The site on this target is a stretch of sheet whose greasy side chains sit close to charged and polar groups. A binder has to cover the oily surface, satisfy the exposed backbone of the strands, and place any charge of its own where an opposite charge can meet it. The target is a DUF4162 domain-containing protein from an unclassified Frankia, and the binder is a 66-residue minibinder. Every structure and outcome below was computed; no binding was measured.

Target sequence: MIARAIMHQPEVLFLDEPTTGLDPQSRLSVHDIITGLQTAGQTIMLITHDMAEADALADRIAIIDHGRLLTLDTPTRLKRSIRGGTVVTVTADGPDPAELAAALVANVPATRDARPLGGTVMLTVDDGQPVLPAVLAAADACHARLREVRVDPPSLESVFIQFTGKELRES

Starting binder, the first template: PVKFENKEDIVELANIFAELSSPDLSEKERLEKAEYLAERFGINVEDVLPYSAPKYSYPIAILLAR

Backbone model:
């Protein structure tokens, strides 16, 4: 019965920035309402400028630029699609940061860039790479004492910039 | 079989919503797209007609029925 009703006339709810200007408690209440509607059989198109909101709620994200659909995919696949989107930050005592950077490039697979910055080295790598063992090996090779290894995965903000604006600055 | 799939419907829906952002869209074209959305997808025309498509880039989060 319910399946027949859905097949005869599917219903899509359109919401244009429904949480803009709300305090945090009201925002959470609206998210609960939206999720409840989804569970009750509603497909929902939510326009939001808040990428964390989109990431938390969406099954698919469409990126639109000047009347054109640039991409449509799951948040997970979008995050995996960008090159060099994972940032690994290594802080260590011992060698010159430039020496550590060279060792990291030599030992970390799929490193796209490595930059010494003060007492740290920042790497960009493809998502899904097992970076920690290679980072440890590189530190051992140059007698560095690791203080911190931070792995920042790709974000939807980075994906959005790559599709809409960052390309022009990077060409 | 000529049954549409949710994936193909979602792409069509997103394209039509993107077209509402077109800078060259006439009022007549906008009304036609809103009526099509109402007929095809059950979207409330009254919710779409006031929509003034952004002239910049933006995301749409799509939550699929469960």
């Amino acid at each position: 019965m319910i399946a027949r009703a859905i097949m005869h006339q599917p219903e899509v709810l359109f919401l244009d920035e429904p949480t803009t200007g709300l305090d945090p408690q009201s925002r959470l209440s609206v998210h609960d309402i939206i999720t409840g509607l989804q569970t009750a059989g509603q497909t929902i198109m939510l326009i939001t400028h808040d990428m964390a909101e989109a990431d938390a709620l969406a099954d698919r994200i469409a990126i639109i630029d000047h009347g054109r659909l640039l991409t449509l995919d799951t948040p997970t696949r979008l995050k995996r699609s960008i090159r060099g989107g994972t940032v690994v930050t290594v802080t260590a005592d011992g060698p010159d940061p430039a020496e550590l950077a060279a060792a990291l490039v030599a030992n970390v697979p799929a490193t796209r860039d490595a930059r010494p910055l003060g007492g740290t080295v920042m790497l960009t790598v493809d998502d899904g790479q097992p970076v920690l063992p290679a980072v440890l090996a590189a530190a051992d090779a140059c007698h560095a004492r690791l203080r911190e290894v931070r792995v920042d995965p790709p974000s939807l903000e980075s994906v959005f910039i790559q599709f809409t604006g960052k390309e022009l600055r990077e060409s | 079989p000529v049954k549409f799939e949710n994936k193909e419907d979602i792409v069509e829906l997103a394209n039509i919503f993107a077209e509402l952002s077109s800078p060259d869209l006439s009022e007549k074209e906008r009304l036609e797209k809103a009526e099509y959305l109402a007929e095809r997808f059950g979207i409330n025309v009254e919710d779409v007609l006031p929509y003034s498509a952004p002239k910049y880039s933006y995301p749409i989060a799509i939550l699929l029925a469960r």

In the starting model, binder strand 57–63 lay between two target strands, pairing through its backbone with Ile44 and Leu46 on one side and with Asp59, Arg60, Ala62 and Ile64 on the other. Binder helix 1 covered the target's Phe14, Met45, Leu69 and Leu72. Binder Lys55 faced the target's Asp16, and binder Arg66 faced its Asp59.

### Variant 1: Ala65→Gly

Ala65 sat in the binder's C-terminal loop, where it packed against the target's Gly41 and Gln42 and its backbone hydrogen-bonded to Thr43. The mutation removed only a methyl group. Computed binding was essentially unchanged, and the template stayed as it was. Gly65 kept the backbone hydrogen bond but lost the packing, which suggests that the small methyl contact contributed little.

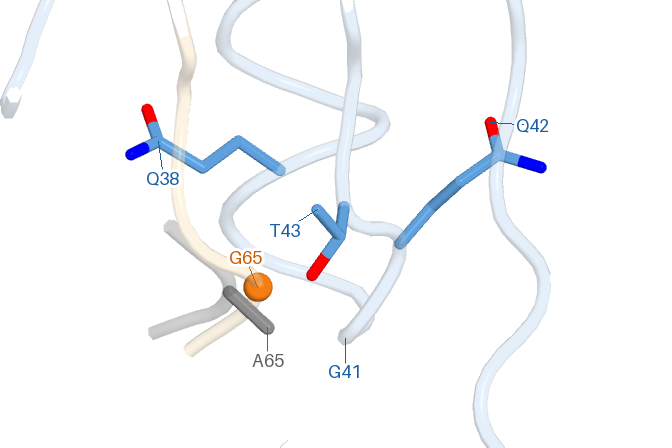
Ala65→Gly, old side chain gray and new residue orange, beside target residues Gln38, Gly41, Gln42 and Thr43 in blue. In every panel, a dashed line is a polar contact in that particular model; the text goes by what most predictions agree on, which may be fewer bonds.

### Variant 2: Ala65→Leu

The same loop position now received a large greasy side chain in place of the small one beside the target's Gly41 and Gln42. The calculation strongly disfavored this mutation, so the template was kept. The modelled pose shifted: Leu65 took over the target contacts that binder Leu63 had made, with Gln38, Ile44, Leu57 and Ala58, and paired with Ile44's backbone. The likely reason is that a bulky greasy residue here competes for the pocket that Leu63 already fills, pulling the strand out of place.

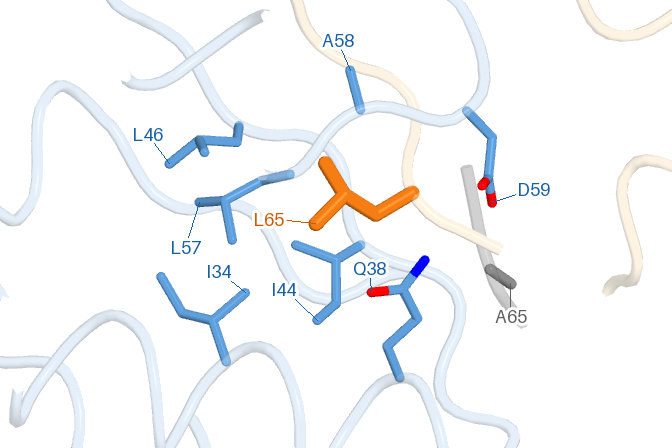
Ala65→Leu, with the old binder laid onto the new pose, near target residues Gln38, Ile44, Leu57 and Ala58.

### Variant 3: Val48→Ile

Val48, on binder helix 3, made only slight contact with the target's Phe14. The mutation added one carbon to an already greasy side chain. Predicted affinity held level, and the template did not change. Ile48 still only grazed Phe14, so the extra carbon probably found little new surface to cover.

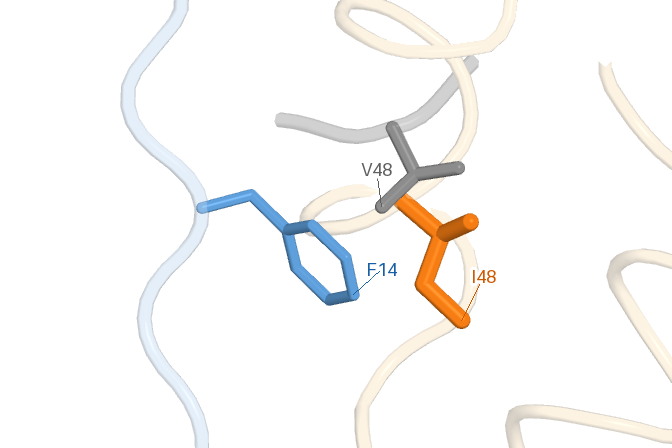
Val48→Ile beside target residue Phe14.

### Variant 4: Ala18→Lys

Ala18 lay on binder helix 1, tucked against the target's Ile64, Arg68 and Leu69. The mutation replaced a methyl group with a long, positively charged chain. Computed binding went down sharply, and the template was retained. The model gave no reliable placement for Lys18, so its contacts cannot be described. A plausible cause is the positive charge brought close to the target's Arg68, in a spot that had held only a small side chain.

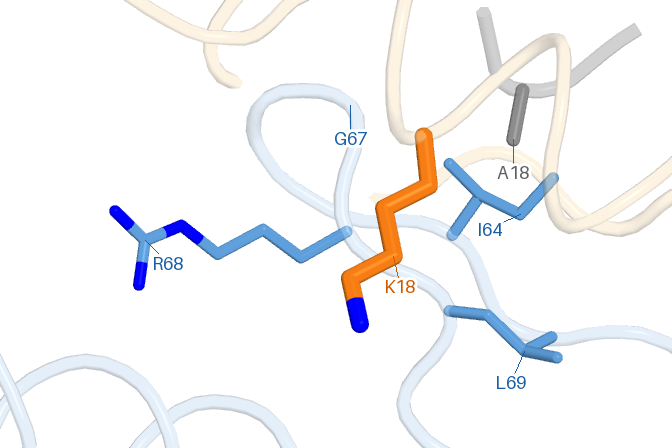
Ala18→Lys near target residues Ile64, Arg68 and Leu69.

### Variant 5: Ile62→Leu with Leu63→Ile

These neighbors sat on the binder's central strand. Ile62 packed on the target's Arg60 and paired with the backbones of Asp59 and Arg60; Leu63 filled a pocket formed by Gln38, Ile44, Leu57 and Ala58 and paired with Ile44. The double mutation was disfavored by the calculation, leaving the template in place. All the backbone pairing survived. Leu62 added contact with Met45, while Ile63 exchanged Ala58 for Leu46. The altered side-chain shapes may have fitted less well, but the pair cannot show which one mattered.

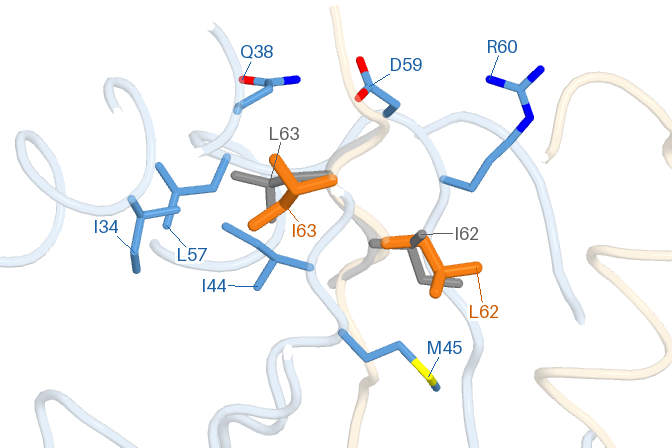
Ile62→Leu and Leu63→Ile among target residues Gln38, Ile44, Met45, Leu57 and Arg60.

### Variant 6: Ile62→Leu with Ala65→Pro

Ile62→Leu returned, this time with a proline at loop position 65, where Ala65 packed on the target's Gly41 and Gln42 and made a backbone hydrogen bond to Thr43. Predicted affinity decreased, and the template carried on. Leu62 again reached Met45 and kept its backbone pairing. Pro65 packed on Gly41, Gln42 and Thr43, but its backbone hydrogen bond was gone. That loss may have contributed, though Leu62 was also present in the previous unfavorable pair, so neither mutation can be singled out.

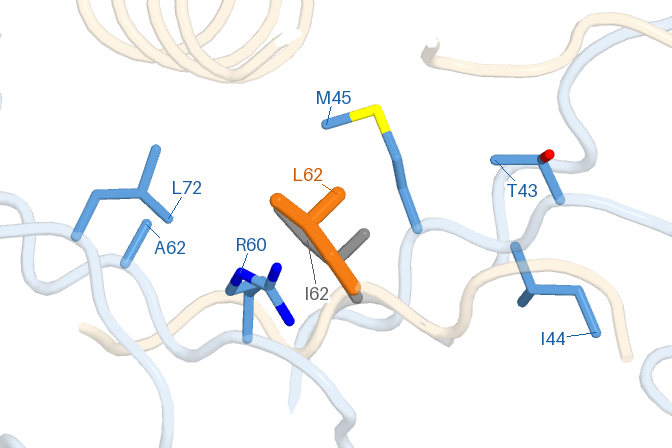
Ile62→Leu near target residues Met45 and Arg60.

### Variant 7: Tyr58→Phe with Leu64→Ile

Tyr58, on the binder strand, packed on the target's Ile47 and Ile64 and paired with Ile64's backbone. Leu64, just beyond the strand, packed on Asp59 and made backbone hydrogen bonds to Gln38 and Asp59. Computed binding showed no real change, so the template stood. Phe58 kept every listed contact of Tyr58, and Ile64 of the binder kept those of Leu64 while also touching Arg60. With the ring and the backbone bonds preserved, the tyrosine hydroxyl was probably of little consequence.

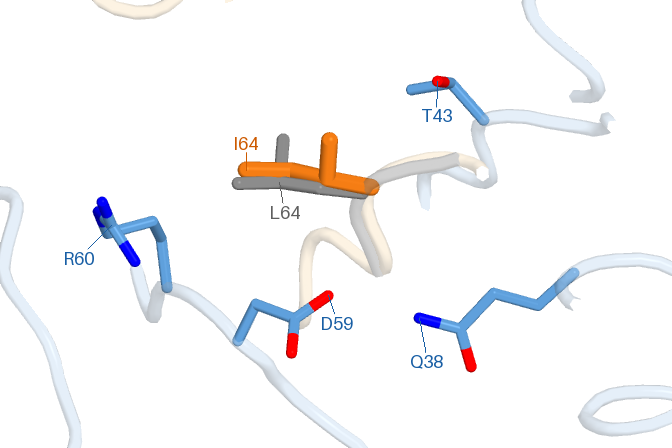
Leu64→Ile near target residues Gln38, Asp59 and Arg60.

### Variant 8: Phe17→Tyr with Tyr58→His

Phe17, on binder helix 1, packed on the target's Phe14 and Met45, while Tyr58 covered Ile47 and Ile64. One mutation added a hydroxyl; the other exchanged a large ring for a smaller, more polar one. The calculation disfavored the pair, and the template was unchanged. Tyr17 extended its contacts to Ile47 and Ile64, but His58 gave up Ile47, keeping Ile64 and its backbone pairing. A polar ring against these greasy residues is a likely cost, although the effect of Tyr17 was not separated.

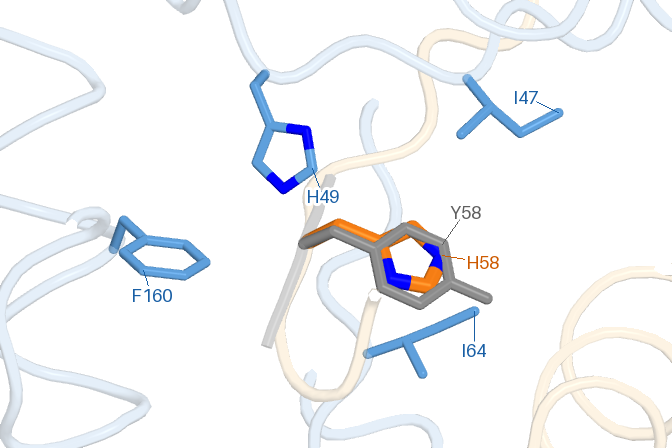
Tyr58→His near target residues Ile47 and Ile64.

### Variant 9: Ser21→His with Ile43→Glu

Ser21, on helix 1 of the binder, lightly touched the target's Ile64. Ile43, in a binder loop, packed on Val12. Predicted affinity went down, so neither mutation was carried forward. His21 made only slight contact with Ile47. Glu43 still packed on Val12, and its side chain hydrogen-bonded to Val12's backbone. Placing a charge where a greasy side chain had met valine may have cost more than that bond returned, but the two mutations came together.

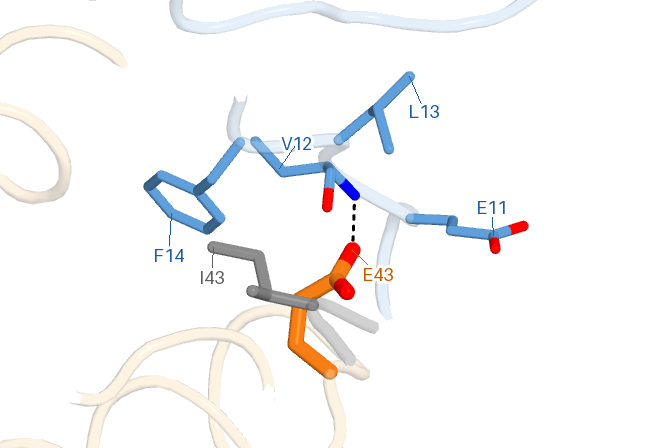
Ile43→Glu near target residues Glu11, Val12 and Phe14.

### Variant 10: Pro59→Ile with Ala61→Tyr

Pro59 packed on the target's Thr48 and Met51. Two residues along the binder strand, Ala61 fitted against Leu46 and Ala54 and paired with Leu46's backbone. Computed binding fell steeply, and the template remained. Ile59 now packed on Met45 and Ile64 and paired with Ala62, much as binder Ile60 had done. Tyr61 moved to Met45, Arg60 and Leu72, taking over the backbone pairing with Asp59 and Arg60. The strand appears to have slipped, perhaps because tyrosine was too large for alanine's place.

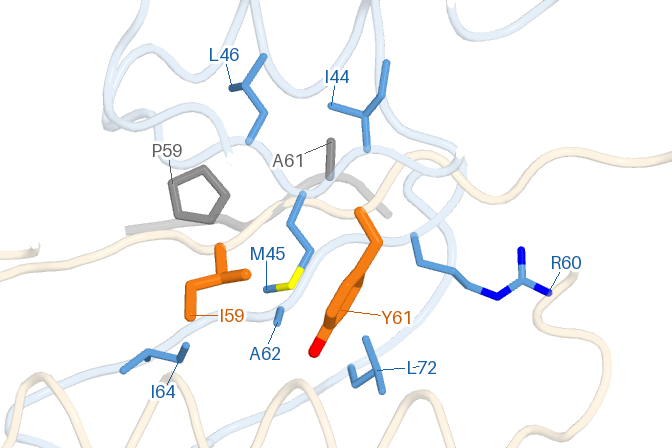
Pro59→Ile and Ala61→Tyr, with the old binder laid onto the new pose, near target residues Met45, Leu46, Arg60, Ala62 and Ile64.

### Variant 11: Leu13→Phe with Ile60→Met

Leu13, on binder helix 1, packed on the target's Val12 and Met45. Ile60, on the binder strand, packed on Met45 and Ile64 and paired with Ala62's backbone. Computed binding went up, and both mutations entered the template. Phe13 packed on Phe14 and Met45; Met60 touched Met45 and Ile47 and kept its pairing. Elsewhere, binder Val2, Phe4 and Asp47 gained contact with Val12, Met45 and Pro10. An aromatic ring suits the greasy surface around Phe14, but the gain belongs to the pair.

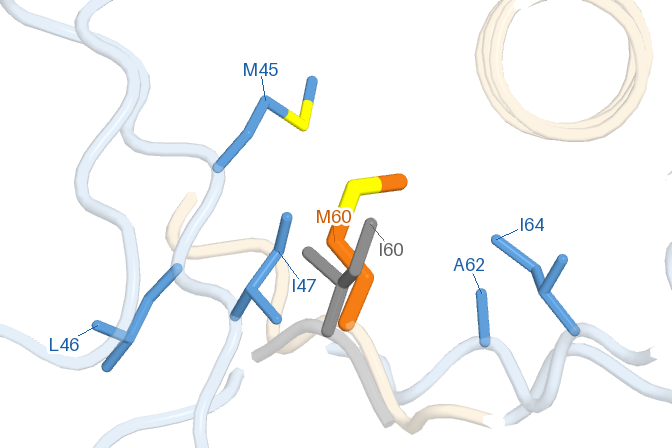
Ile60→Met near target residues Met45, Ile47, Ala62 and Ile64.

### Variant 12: Pro1→Asn with Leu63→His

In the new template, Pro1 at the binder's start brushed the target's Glu11, and Leu63 still filled the pocket of Gln38, Ile44, Leu57 and Ala58. The calculation disfavored the two mutations, so the template kept its proline and leucine. Asn1 remained at the margin. His63 hydrogen-bonded to Gln38 and to Leu57's backbone, retained the pairing with Ile44, and packed on Ile34 as well. Even so, the polar ring was probably a poor exchange for leucine in a mostly greasy pocket.

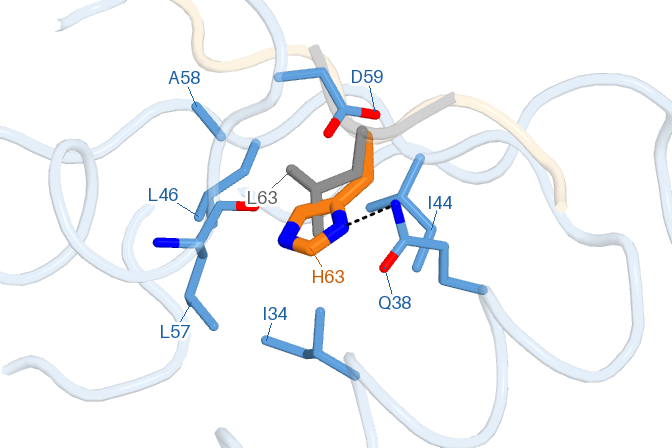
Leu63→His among target residues Ile34, Gln38, Ile44 and Leu57.

### Variant 13: Ile62→Val

Here Ile62 changed alone. In the template it packed on the target's Met45 and Arg60 and paired with the backbones of Asp59 and Arg60. The mutation took away a single carbon. Predicted affinity decreased greatly, and isoleucine stayed in the template. Val62 made only faint contacts, and its pairing with Asp59 and Arg60 disappeared. The smaller side chain may have held the strand less firmly in place.

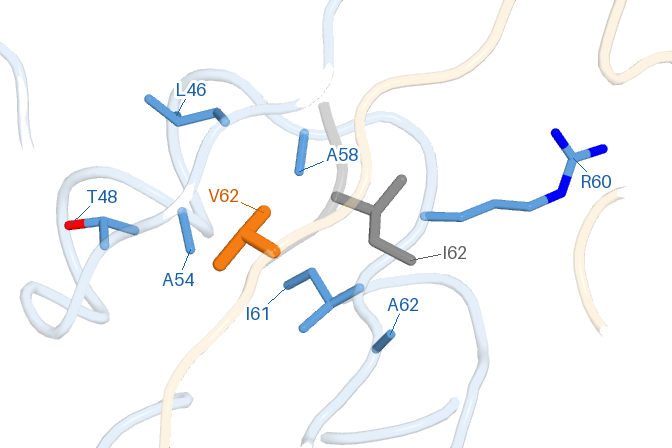
Ile62→Val, with the old binder laid onto the new pose, near target residues Leu46, Arg60, Ile61 and Ala62.

### Variant 14: Lys55→Arg

Lys55, in a binder loop, formed a salt bridge with the target's Asp16 and packed on Ile47. The mutation kept the positive charge but changed the group that carries it. It was favored by the calculation, and Arg55 joined the template. The listed contacts were the same as before, so they do not account for the gain. Arginine's broader charged group may simply suit the aspartate better.

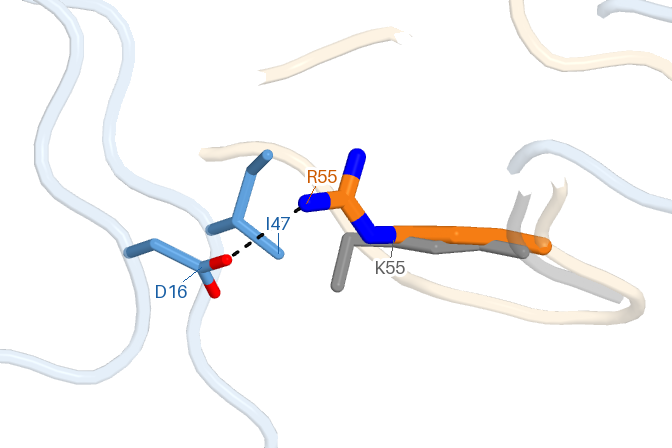
Lys55→Arg facing target residues Asp16 and Ile47.

### Variant 15: Tyr51→Leu

Tyr51, on binder helix 3, packed on the target's Phe14 and Asp16. The mutation kept a greasy side chain but removed the aromatic ring and its hydroxyl. Computed binding went down, and tyrosine was retained. Leu51 touched the same two residues. Leucine probably makes a poorer partner for the Phe14 ring and offers nothing polar beside Asp16.

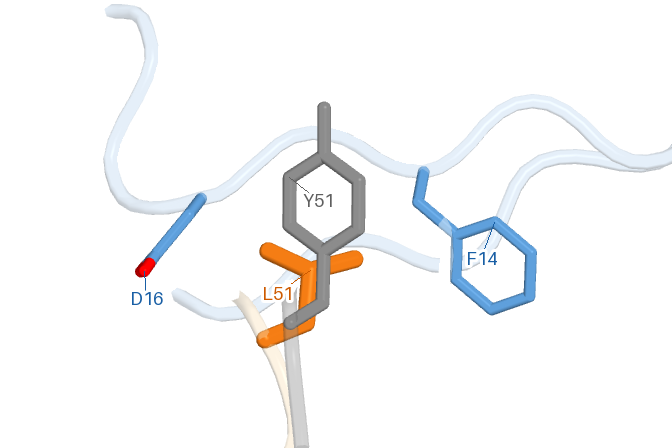
Tyr51→Leu near target residues Phe14 and Asp16.

### Variant 16: Pro59→Ile

This mutation had appeared earlier beside Ala61→Tyr; now it stood alone. In the current template, Pro59 packed on the target's Thr48, Met51 and Phe160. Predicted affinity was about the same, and the template kept Pro59. Ile59 retained those contacts, added Ile63, and paired with Thr48's backbone. Binder Met60, however, lost its contact with Ile47, and such losses may have offset the gains.

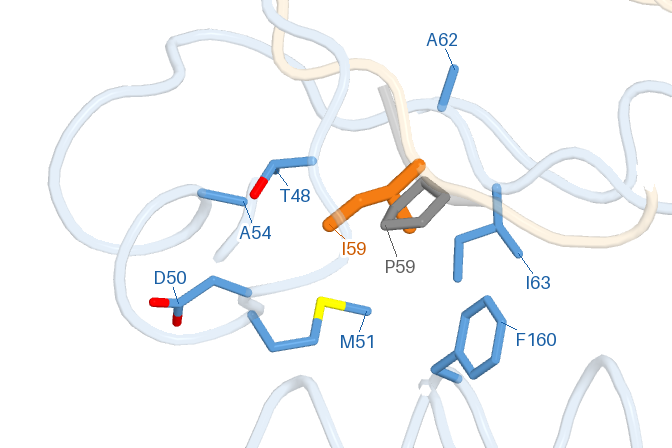
Pro59→Ile near target residues Thr48, Met51, Ile63 and Phe160.

### Variant 17: Pro1→Arg with Pro59→Ile

Pro1 still only brushed the target's Glu11, while Pro59 packed on Thr48, Met51 and Phe160. The two mutations together left computed binding level, and the template was not altered. Arg1 made a backbone hydrogen bond to Glu11, and its side chain hydrogen-bonded to Ala40's backbone and to Gln42. Ile59 again paired with Thr48. The contacts do not explain why these additions brought no benefit.

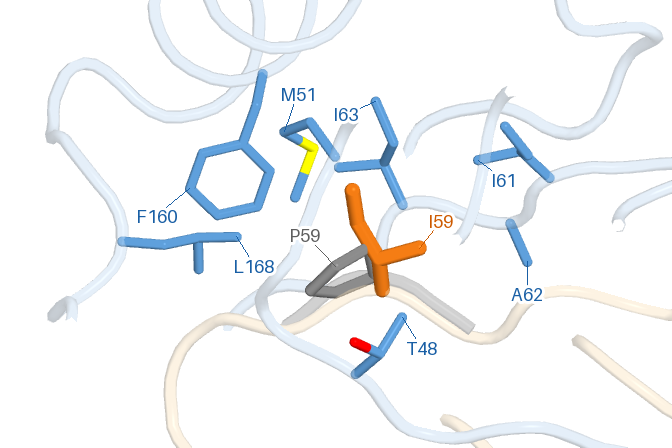
Pro59→Ile near target residues Thr48, Met51, Ile61 and Phe160.

### The best design and what the site asks for

The best design was the template after Lys55→Arg: the starting binder with Phe13, Arg55 and Met60. Its predicted affinity was far above that of the start.

Final binder: PVKFENKEDIVEFANIFAELSSPDLSEKERLEKAEYLAERFGINVEDVLPYSAPRYSYPMAILLAR

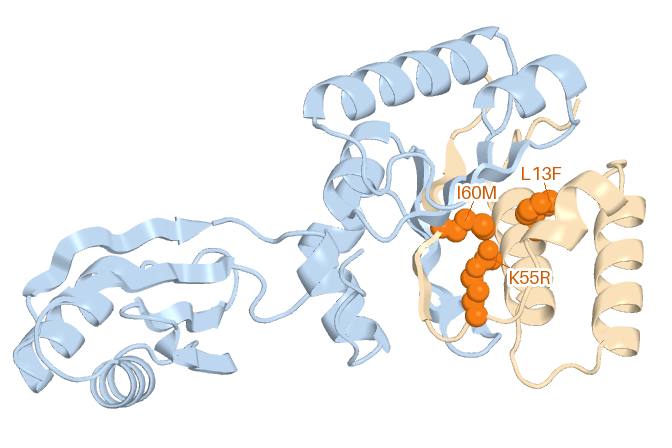
The whole final complex, target pale blue and binder pale orange, with the side chains that differ from the start as orange spheres.

The predictions favor a binder strand held in register between the target's two strands. Position 62 wants isoleucine: valine alone was strongly disfavored, and leucine appeared only in unfavorable pairs. Leucine is the safest choice at 63, where isoleucine and histidine each came in losing pairs. Position 61 probably needs a small residue, since tyrosine accompanied a slipped strand, while 59 tolerates proline or isoleucine. At 58, an aromatic ring such as tyrosine or phenylalanine seems preferable to histidine.

On the helices, the predictions favor small alanine at 18, away from added positive charge near the target's Arg68, and tyrosine at 51 against Phe14 and Asp16. Phenylalanine at 13 and methionine at 60 are favored as a pair, their separate shares unknown. Arginine at 55 is the preferred partner for Asp16. Position 65 should stay small, as alanine or glycine, because leucine there displaced the strand. Greasy isoleucine at 43 looks safer than glutamate, though that comparison was never made alone. Above all, extra contacts are not enough: those that disturb the strand or put polar groups in greasy pockets are best avoided.